# Design review: a minibinder for hydroxysteroid dehydrogenase-like protein 2

Target sequence: MLPGIRMKRNGKKVALVVGGSRGIGRQIAIDLAKSDYYVVVVAKTTSDAYKTDPFPPDPNSSQSTINTVVREIKEAGDDALALPVDVRDPASVANIVDETVRQLGSLDVLVYNSGAIWWASVEDTPMKRFQLMQRVNLEGLYGSIQAAFPHWKRQGWNARIVVVSPPIYSRFFRGKTAYAVGKVGMSVLTKGLAMDFVRQGRTDMAITSIWPASAIESAATRKHRDPSVQQDLRRPTIFSDAILAMLKAPPGEVNGLIDTDEDFLRKRDVTDFSKYSVVPGSTPRRIMPAEFPKLEVAEQDDEGQRMDSTKLTKSKL

Starting binder sequence: GLDISEYSYPELFELLDTLVDFVDSPGAEKHPSFKKFKKEVKQIQKFLKENVTEEEQYNSQNS

Predicted structure:
């Protein structure tokens, strides 16, 4: 065994999980690490992971931080590191992207799972609540991708982007429009950027959106005393398994896809979902529609070239 | 009933998400707990509107 120069990533592909400190984001980070990725876990809240008792903490409590998730991964024999980020701050976002590449030499997968919620009518949603959702849901995603492009260019345009954002359908909008503007906008970004990759000949790039088809277990749902809540829950591993299946698929099969965890796994010939039921023998209720609206229309030859503001000539004096 | 004090803010957001999904699912109005869950959704929303800080909203979904 030779001590010597080592790449910190140990020859693994590098996955950056934005919003990886708890809940579904934690599960994604853990399962990517089990699948031979060097995982960079980022979120705002930090802690001394070795003072956390009990360990591991409740995945949905404030005791679950990027540091406790990294400890869980390392104790399982896998590779991870933690970087703090405030996704509201573009400089903070650029820093954790650049620092990932500085420490590990590449960025091969970007998972964007950070989100902020406020569910009220347009009339009743205060502007500061709306603005926070746009900063976290849209700007954080946009800034993360934008900061990664110089690195992906140097890497030869061979990377995957996974966006936690919903299918585009009208039932998602009703009653939570202020929230839906941002989350649906993330899925618009998936579609638009995927089309750019194709038109630019970057066929080894893929961007994919994923959303849960059924409710996923959390610490909050375990506390709820009505047993019918439990009957409708899936384990968060359905979501990470779907992401892993998307990452194994050829880029061209998943680039621009907006799908649910369940639906993608069914396309990969998974037929038995019983291991994902929280209550053995239950059949968790699907909350997503069976079908989604068709979005594609025929393109004109100049689509994506028109109205490019960077091509405007300066006005003459 | 639902005791809000048993839940942290992240847990309340997760519970709200789950209950809204349930209430909005097809056929939910026939479930014996439907009215109970609608009341719980309103209770949680009122509490969050009155008490949540910007930082707690920042951390509300899949952080």
């Amino acid at each position: 065994m030779l001590p010597g120069i080592r790449m910190k990533r140990n020859g693994k592909k590098v996955a950056l999980v934005v919003g990886g400190s708890r809940g579904i984001g934690r599960q994604i980070a853990i399962d990517l690490a089990k699948s031979d990725y060097y995982v960079v876990v980022v979120a705002k809240t930090t802690s001394d992971a070795y003072k956390t008792d009990p360990f591991p903490p409740d995945p949905n409590s404030s005791q679950s931080t990027i540091n406790t998730v990294v400890r869980e991964i390392k104790e399982a024999g896998d590779d991870a590191l933690a970087l703090p980020v405030d996704v509201r701050d573009p400089a903070s976002v650029a820093n954790i992207v650049d620092e990932t590449v500085r420490q590990l030499g590449s960025l091969d997968v970007l998972v964007y799972n950070s989100g902020a919620i406020w569910w009220a009518s347009v009339e009743d949603t205060p502007m500061k609540r709306f603005q926070l959702m746009q900063r976290v849901n849209l700007e954080g995603l946009y800034g993360s991708i934008q900061a990664a492009f110089p690195h992906w260019k140097r890497q030869g345009w061979n990377a995957r982007i996974v966006v936690v954002s919903p299918p585009i359908y009208s039932r998602f909008f009703r009653g939570k429009t202020a929230y839906a503007v941002g989350k649906v906008g993330m899925s618009v970004l998936t579609k638009g950027l995927a089309m750019d990759f194709v038109r630019q000949g970057r066929t080894d790039m893929a961007i994919t959106s994923i959303w849960p088809a059924s409710a996923i277990e959390s610490a909050a749902t375990r506390k709820h005393r009505d047993p019918s809540v439990q009957q409708d829950l899936r384990r968060p591993t359905i979501f990470s398994d779907a992401i892993l299946a998307m990452l194994k698929a050829p880029p061209g099969e998943v680039n621009g896809l907006i799908d649910t965890d369940e639906d993608f796994l069914r396309k990969r010939d998974v037929t038995d979902f019983s291991k994902y039921s929280v209550v053995p023998g239950s059949t968790p209720r699907r909350i997503m529609p069976a079908e989604f609206p068709k979005l594609e229309v025929a393109e004109q030859d100049d689509e994506g070239q028109r109205m490019d503001s960077t091509k405007l000539t300066k006005s003459k004096l | 009933g639902l005791d809000i004090s048993e839940y942290s803010y992240p847990e309340l957001f997760e519970l709200l998400d789950t209950l809204v999904d349930f209430v909005d699912s097809p056929g939910a109005e026939k479930h014996p707990s439907f009215k109970k869950f609608k009341k719980e959704v309103k209770q949680i929303q009122k509490f969050l509107k009155e008490n949540v800080t910007e930082e707690e909203q920042y951390n509300s979904q899949n952080s």

The 63-residue binder covers an extended site on hydroxysteroid dehydrogenase-like protein 2. Helix 1 lies against target I117, W119, S218–H224, R285 and I287, while helix 2 meets target W118 and H224–V229. Helix 3 and the tail reach among target R22, K44, R88, R129 and L132.

All structures and binding effects described here, however plausible, are computed predictions rather than measurements. Each design is compared with the parent sequence, meaning the best design up to that point.

## 1. S25A

After S25A, the binder is predicted to show a large gain in affinity over the starting sequence. In the loop after helix 1, serine hydrogen-bonds to target R285, whereas alanine rests against target I287. Binder F22 also gains contact with target A215 and V229, and binder F13 with target W118. Better nonpolar packing probably outweighs the lost hydrogen bond. S25A is carried forward.

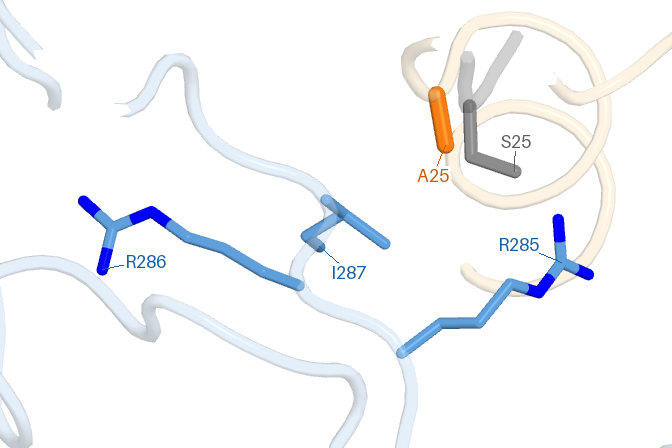
S25A beside target R285, R286 and I287, with the old side chain gray, the new one orange and target residues blue. Each close-up shows one of several predicted models, with close polar atoms joined by dashes; only those that persist from model to model count as bonds in the text.

## 2. E14D

Versus the parent sequence, E14D is predicted to bind about equally well. Either acid at this helix 1 position forms a salt bridge with target R22 and touches target S218, so the shorter side chain seems to reach far enough. The parent stays unchanged.

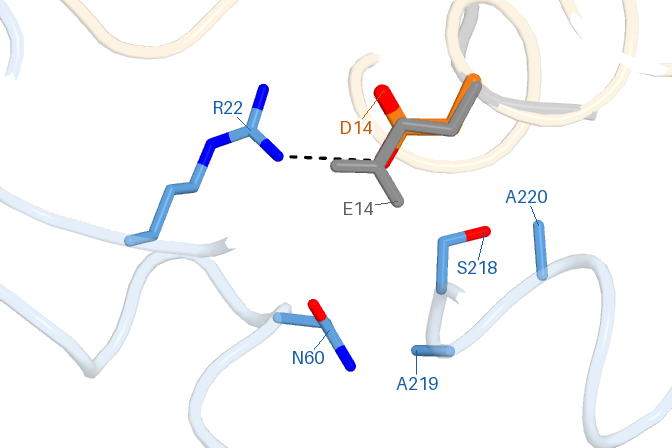
E14D with target R22, S218 and A220.

## 3. E14L and V52L

The modeled complex suggests that E14L with V52L greatly loosens binding. Binder L14 still touches target S218 but cannot form the salt bridge to target R22. In the loop before helix 3, L52 keeps valine's contacts and adds packing against target R129. The lost charge pair is the likelier cause, although the substitutions are not separated. Neither is kept.

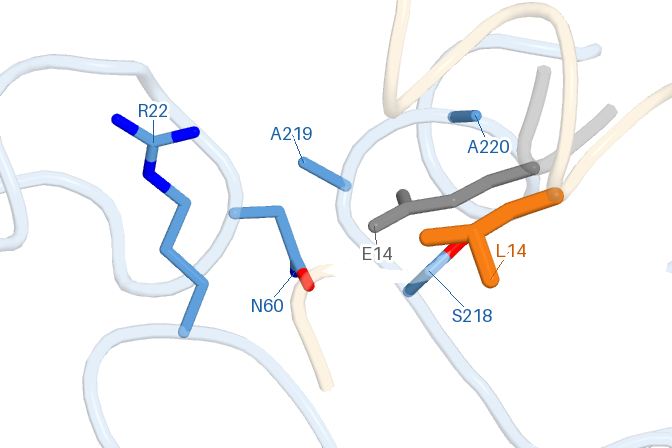
E14L with target R22, S218 and A220.

## 4. D21F

Introduced into this binder, D21F is a predicted improvement for binding. Both side chains contact target I287 from helix 1, but an aromatic ring plausibly suits that nonpolar neighbor better than a carboxylate, which is costly to take out of water. Elsewhere, binder Y58 gains a hydrogen bond to target D86. D21F joins the parent sequence.

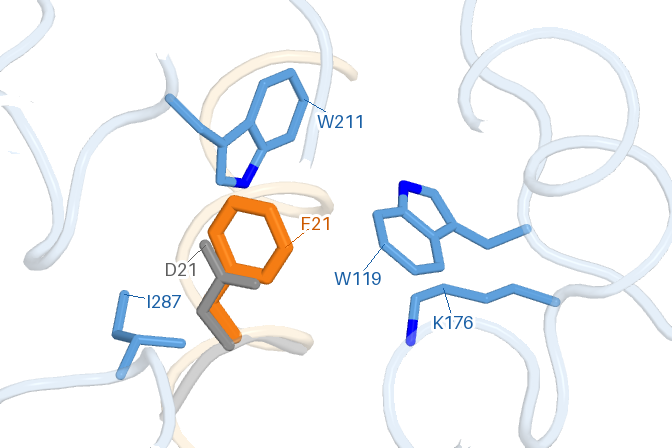
D21F among target W119, K176, W211 and I287.

## 5. F13Q and K49R

After F13Q and K49R, the binder is expected to lose affinity relative to the parent sequence. F13 in helix 1 lies against target W118, while glutamine only grazes it and target I117. Position 49 in helix 2 has little contact with that tryptophan as either lysine or arginine. Lost aromatic packing may explain the result, but K49R could contribute. Both are dropped.

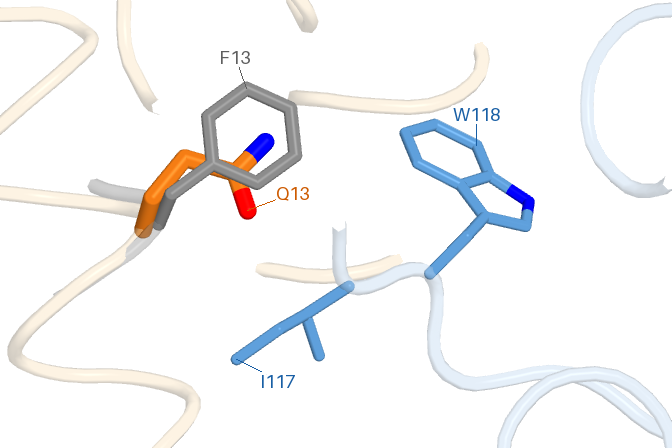
F13Q beside target I117 and W118.

## 6. F22W

Versus the parent sequence, F22W is predicted to bind worse. F22 in helix 1 sits among target A215, V229, D232 and R285. Tryptophan adds hydrogen bonds to target D232 and the S228 backbone, but gives up the A215 contact and a backbone hydrogen bond to R285. Binder E6 also loses its salt bridge to target R225, suggesting that the larger ring shifts the fit. F22 stays.

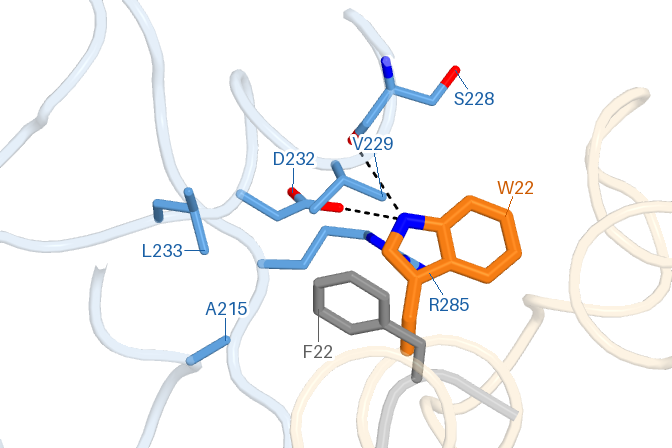
F22W among target A215, S228, V229, D232 and R285.

## 7. P26M

The modeled complex suggests that P26M leaves binding essentially unchanged. This loop residue trades contact with target R171 for target R285. Binder F21 gains packing with target F172 and K176, while binder S33 loses its hydrogen bond to target D226. The changes may offset one another, and proline is retained.

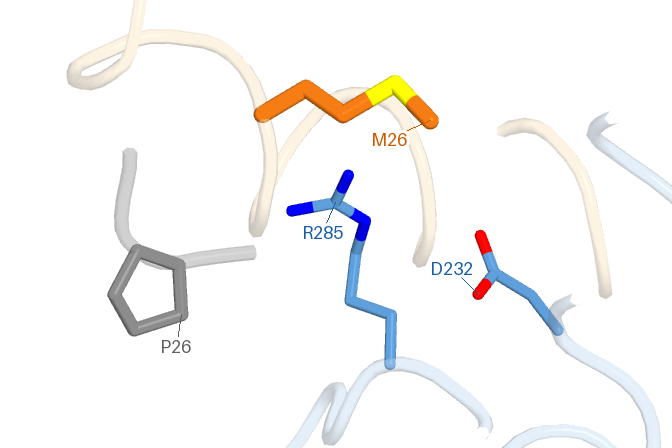
P26M near target D232 and R285, with the old binder laid onto the new pose.

## 8. Q57I and N62F

Introduced together, Q57I and N62F are a large predicted setback for binding. In helix 3, Q57 hydrogen-bonds to target R129 and the I117 backbone, and binder N62 to the backbone of target K44 and G115. These bonds give way to packing: isoleucine against target W118, R129 and L132, and phenylalanine against target G19, A43 and S114. This region seems to prefer polar partners, though either substitution could dominate. Neither is kept.

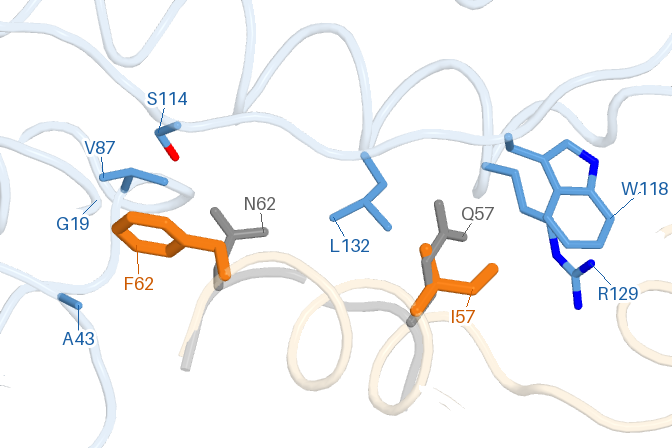
Q57I and N62F with target G19, A43, S114, W118, R129 and L132.

## 9. Y58D and S60D

After Y58D and S60D, the binder shows a large computed loss in affinity. Y58 in helix 3 nestles among target K44, D86, V87, R88, L132 and V136, whereas aspartate instead pairs with target R22. Nearby, binder D60 trades a backbone hydrogen bond with that arginine for bonds to target K44 and T45. Binder E55 also loses its salt bridges. Helix 3 appears to rearrange, and the pair is dropped.

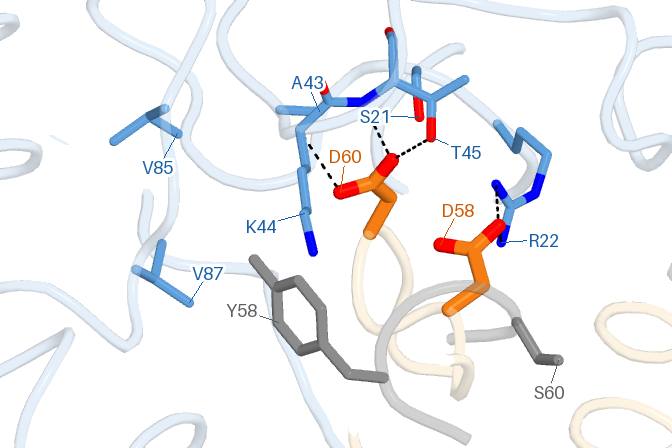
Y58D and S60D with target R22, A43, K44, T45 and V87.

## 10. L2H and S60G

Versus the parent sequence, L2H with S60G is predicted to bind worse. Near the binder's N-terminus, histidine hydrogen-bonds to target H224, which leucine scarcely reaches. Binder G60 keeps the backbone hydrogen bond to target R22. These contacts do not explain the loss, though glycine might destabilize helix 3. The parent stands.

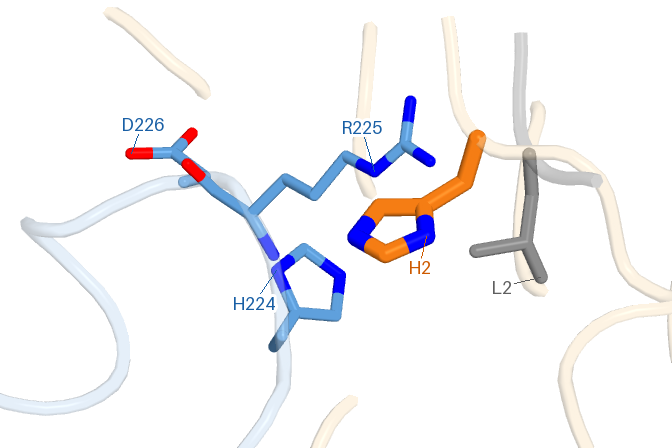
L2H beside target H224, R225 and D226.

## 11. H31R

The modeled complex suggests that H31R does not appreciably change binding. In the loop before helix 2, arginine keeps histidine's contact with target R285 and adds a salt bridge to target D232. Repulsion between the neighboring arginines may cancel that benefit. H31R is not carried forward.

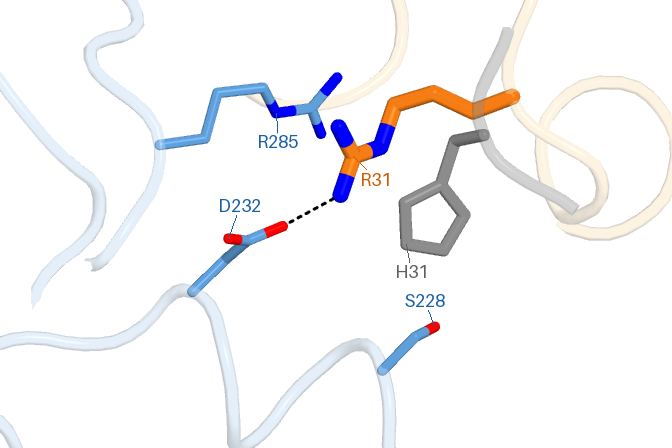
H31R with target S228, D232 and R285.

## 12. E11K and A25L

Introduced into this binder, E11K with A25L is a large predicted setback. The complex cannot be modeled reliably, so the new contacts are unknown. In the parent, E11 in helix 1 forms a salt bridge with target K223, and binder A25 touches target I287. Charge reversal, crowding by leucine or both could be responsible. Neither is kept.

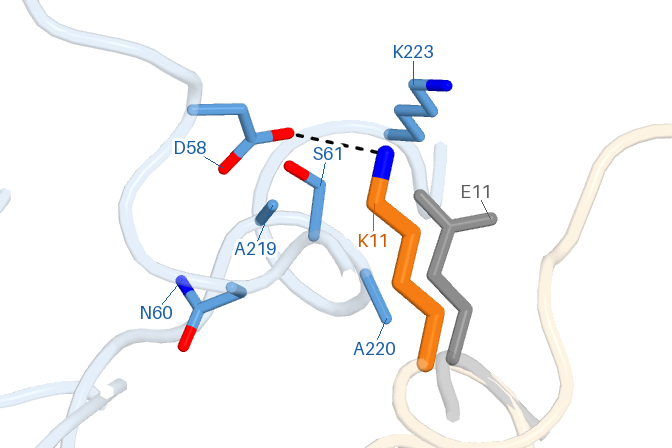
E11K with target D58, A219, A220 and K223.

## 13. Y58Q

After Y58Q, the binder is expected to show a loss in affinity. Glutamine hydrogen-bonds to target R88 and still touches target L132, but lacks tyrosine's hydrogen bonds to target D86 and the V87 backbone, along with much of its packing. As with aspartate in design 9, a smaller polar group apparently cannot fill this pocket. Y58 stays.

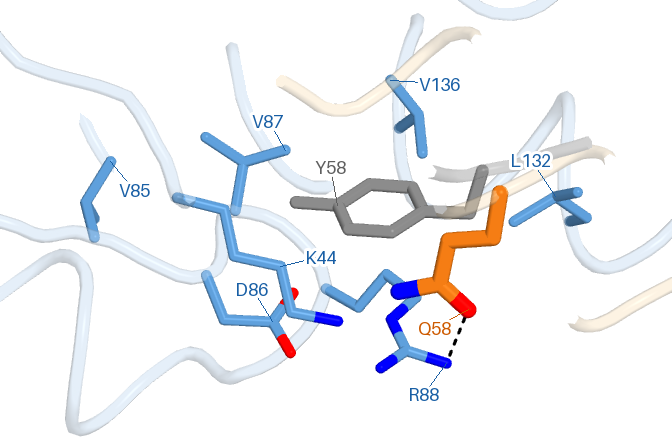
Y58Q among target K44, D86, V87, R88, L132 and V136.

## 14. E14D and K49E

Versus the parent sequence, E14D with K49E is predicted to bind better. Binder D14 preserves the salt bridge to target R22, and binder E49 settles against target W118, which lysine only brushes. Binder F21 also gains contact with target F172 and K176. Since E14D alone is neutral in design 2, K49E is the likelier contributor, although that comparison uses an earlier parent. Both are carried forward.

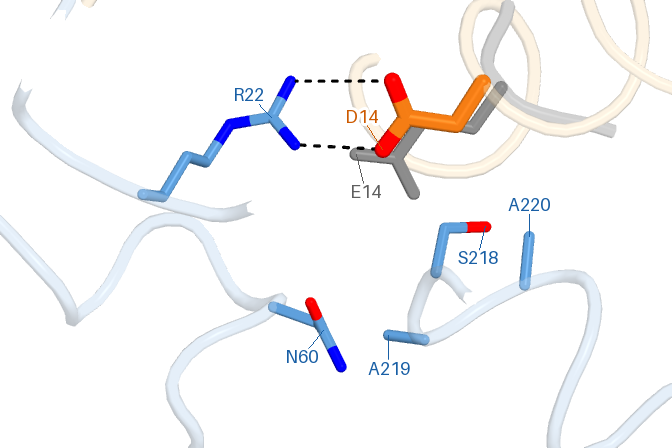
E14D with target R22, S218 and A220.

## 15. F22I

The modeled complex suggests that F22I loosens binding to the target. Phenylalanine contacts target A215, V229, D232, R285 and I287, while isoleucine makes only glancing contact with R285. The shorter, beta-branched side chain probably fits this surface poorly and may suit the helix less well. F22 is retained.

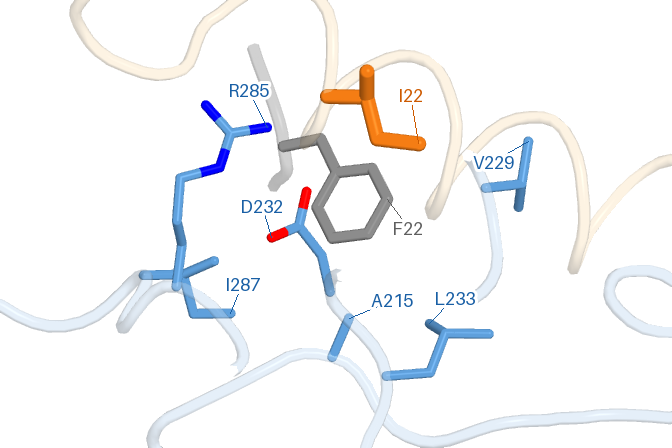
F22I among target A215, V229, D232, R285 and I287.

## 16. F22A and S63N

Introduced together, F22A and S63N are predicted to be neutral for binding. Alanine loses the ring's packing and makes only a backbone hydrogen bond to target R285. At the binder's C-terminus, asparagine keeps the backbone pairing with target K44 and T45, and adds hydrogen bonds to target R22 and the backbone of target S62 and S64. The tail may compensate for the missing ring, or alanine may simply be tolerated. The parent is unchanged.

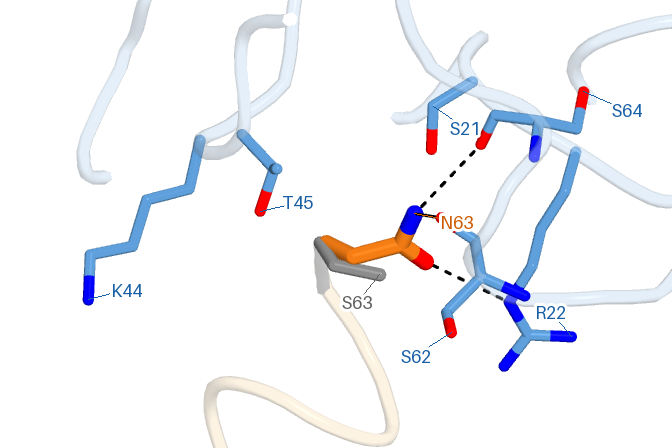
S63N with target R22, K44, T45, S62 and S64.

## 17. D14T

After D14T, the binder is predicted to show a large loss in affinity. Threonine forfeits the salt bridge to target R22 and only skims target S218 and A220. Binder F21 also loses contact with target F172, K176 and M288. A need for negative charge fits every variant here: glutamate and aspartate are comparable, while the leucine and threonine designs fall far behind. D14 stays.

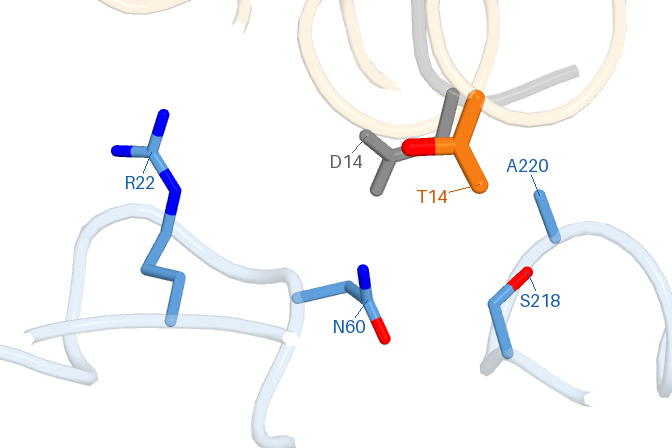
D14T with target R22, S218 and A220.

## The final design and what the target favors

Design 14 is the best overall. It carries E14D, D21F, S25A and K49E, has a confidently modeled interface, and is predicted to bind far better than the starting sequence.

Final binder sequence: GLDISEYSYPELFDLLDTLVFFVDAPGAEKHPSFKKFKKEVKQIQKFLEENVTEEEQYNSQNS

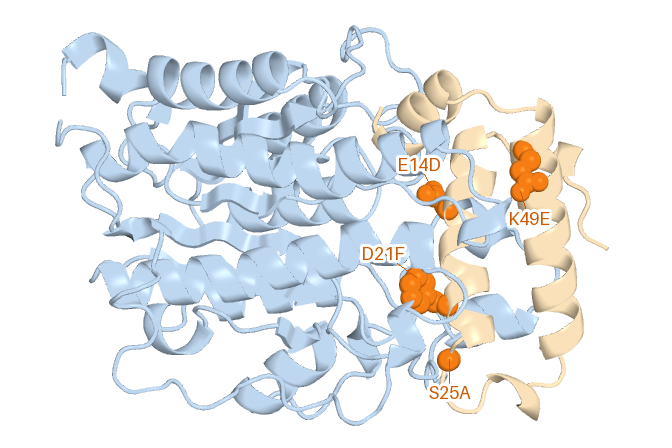
The whole final complex, with the target pale blue, the binder pale orange and side chains that differ from the start as orange spheres.

Along helix 1 and the following loop, the predictions favor an acid at binder position 14 facing target R22, phenylalanine at 21 and alanine at 25 beside target I287. At binder position 22, phenylalanine does better than tryptophan or isoleucine, and alanine matches it in a design that also carries S63N. In helix 3, they favor tyrosine at 58, which combines broad packing with hydrogen bonds to target D86 and V87.

Paired substitutions give less certain support to binder F13 and E49 against target W118, binder E11 opposite target K223, and the polar binder residues Q57 and N62 along the target backbone.

The predictions argue against removing the charge at binder position 14 or shrinking 58, and more tentatively against lysine at 11, bulk at 25, and glycine or aspartate at 60. They also caution against counting on an added hydrogen bond or salt bridge, since F22W and H31R each make new polar contacts without any predicted gain.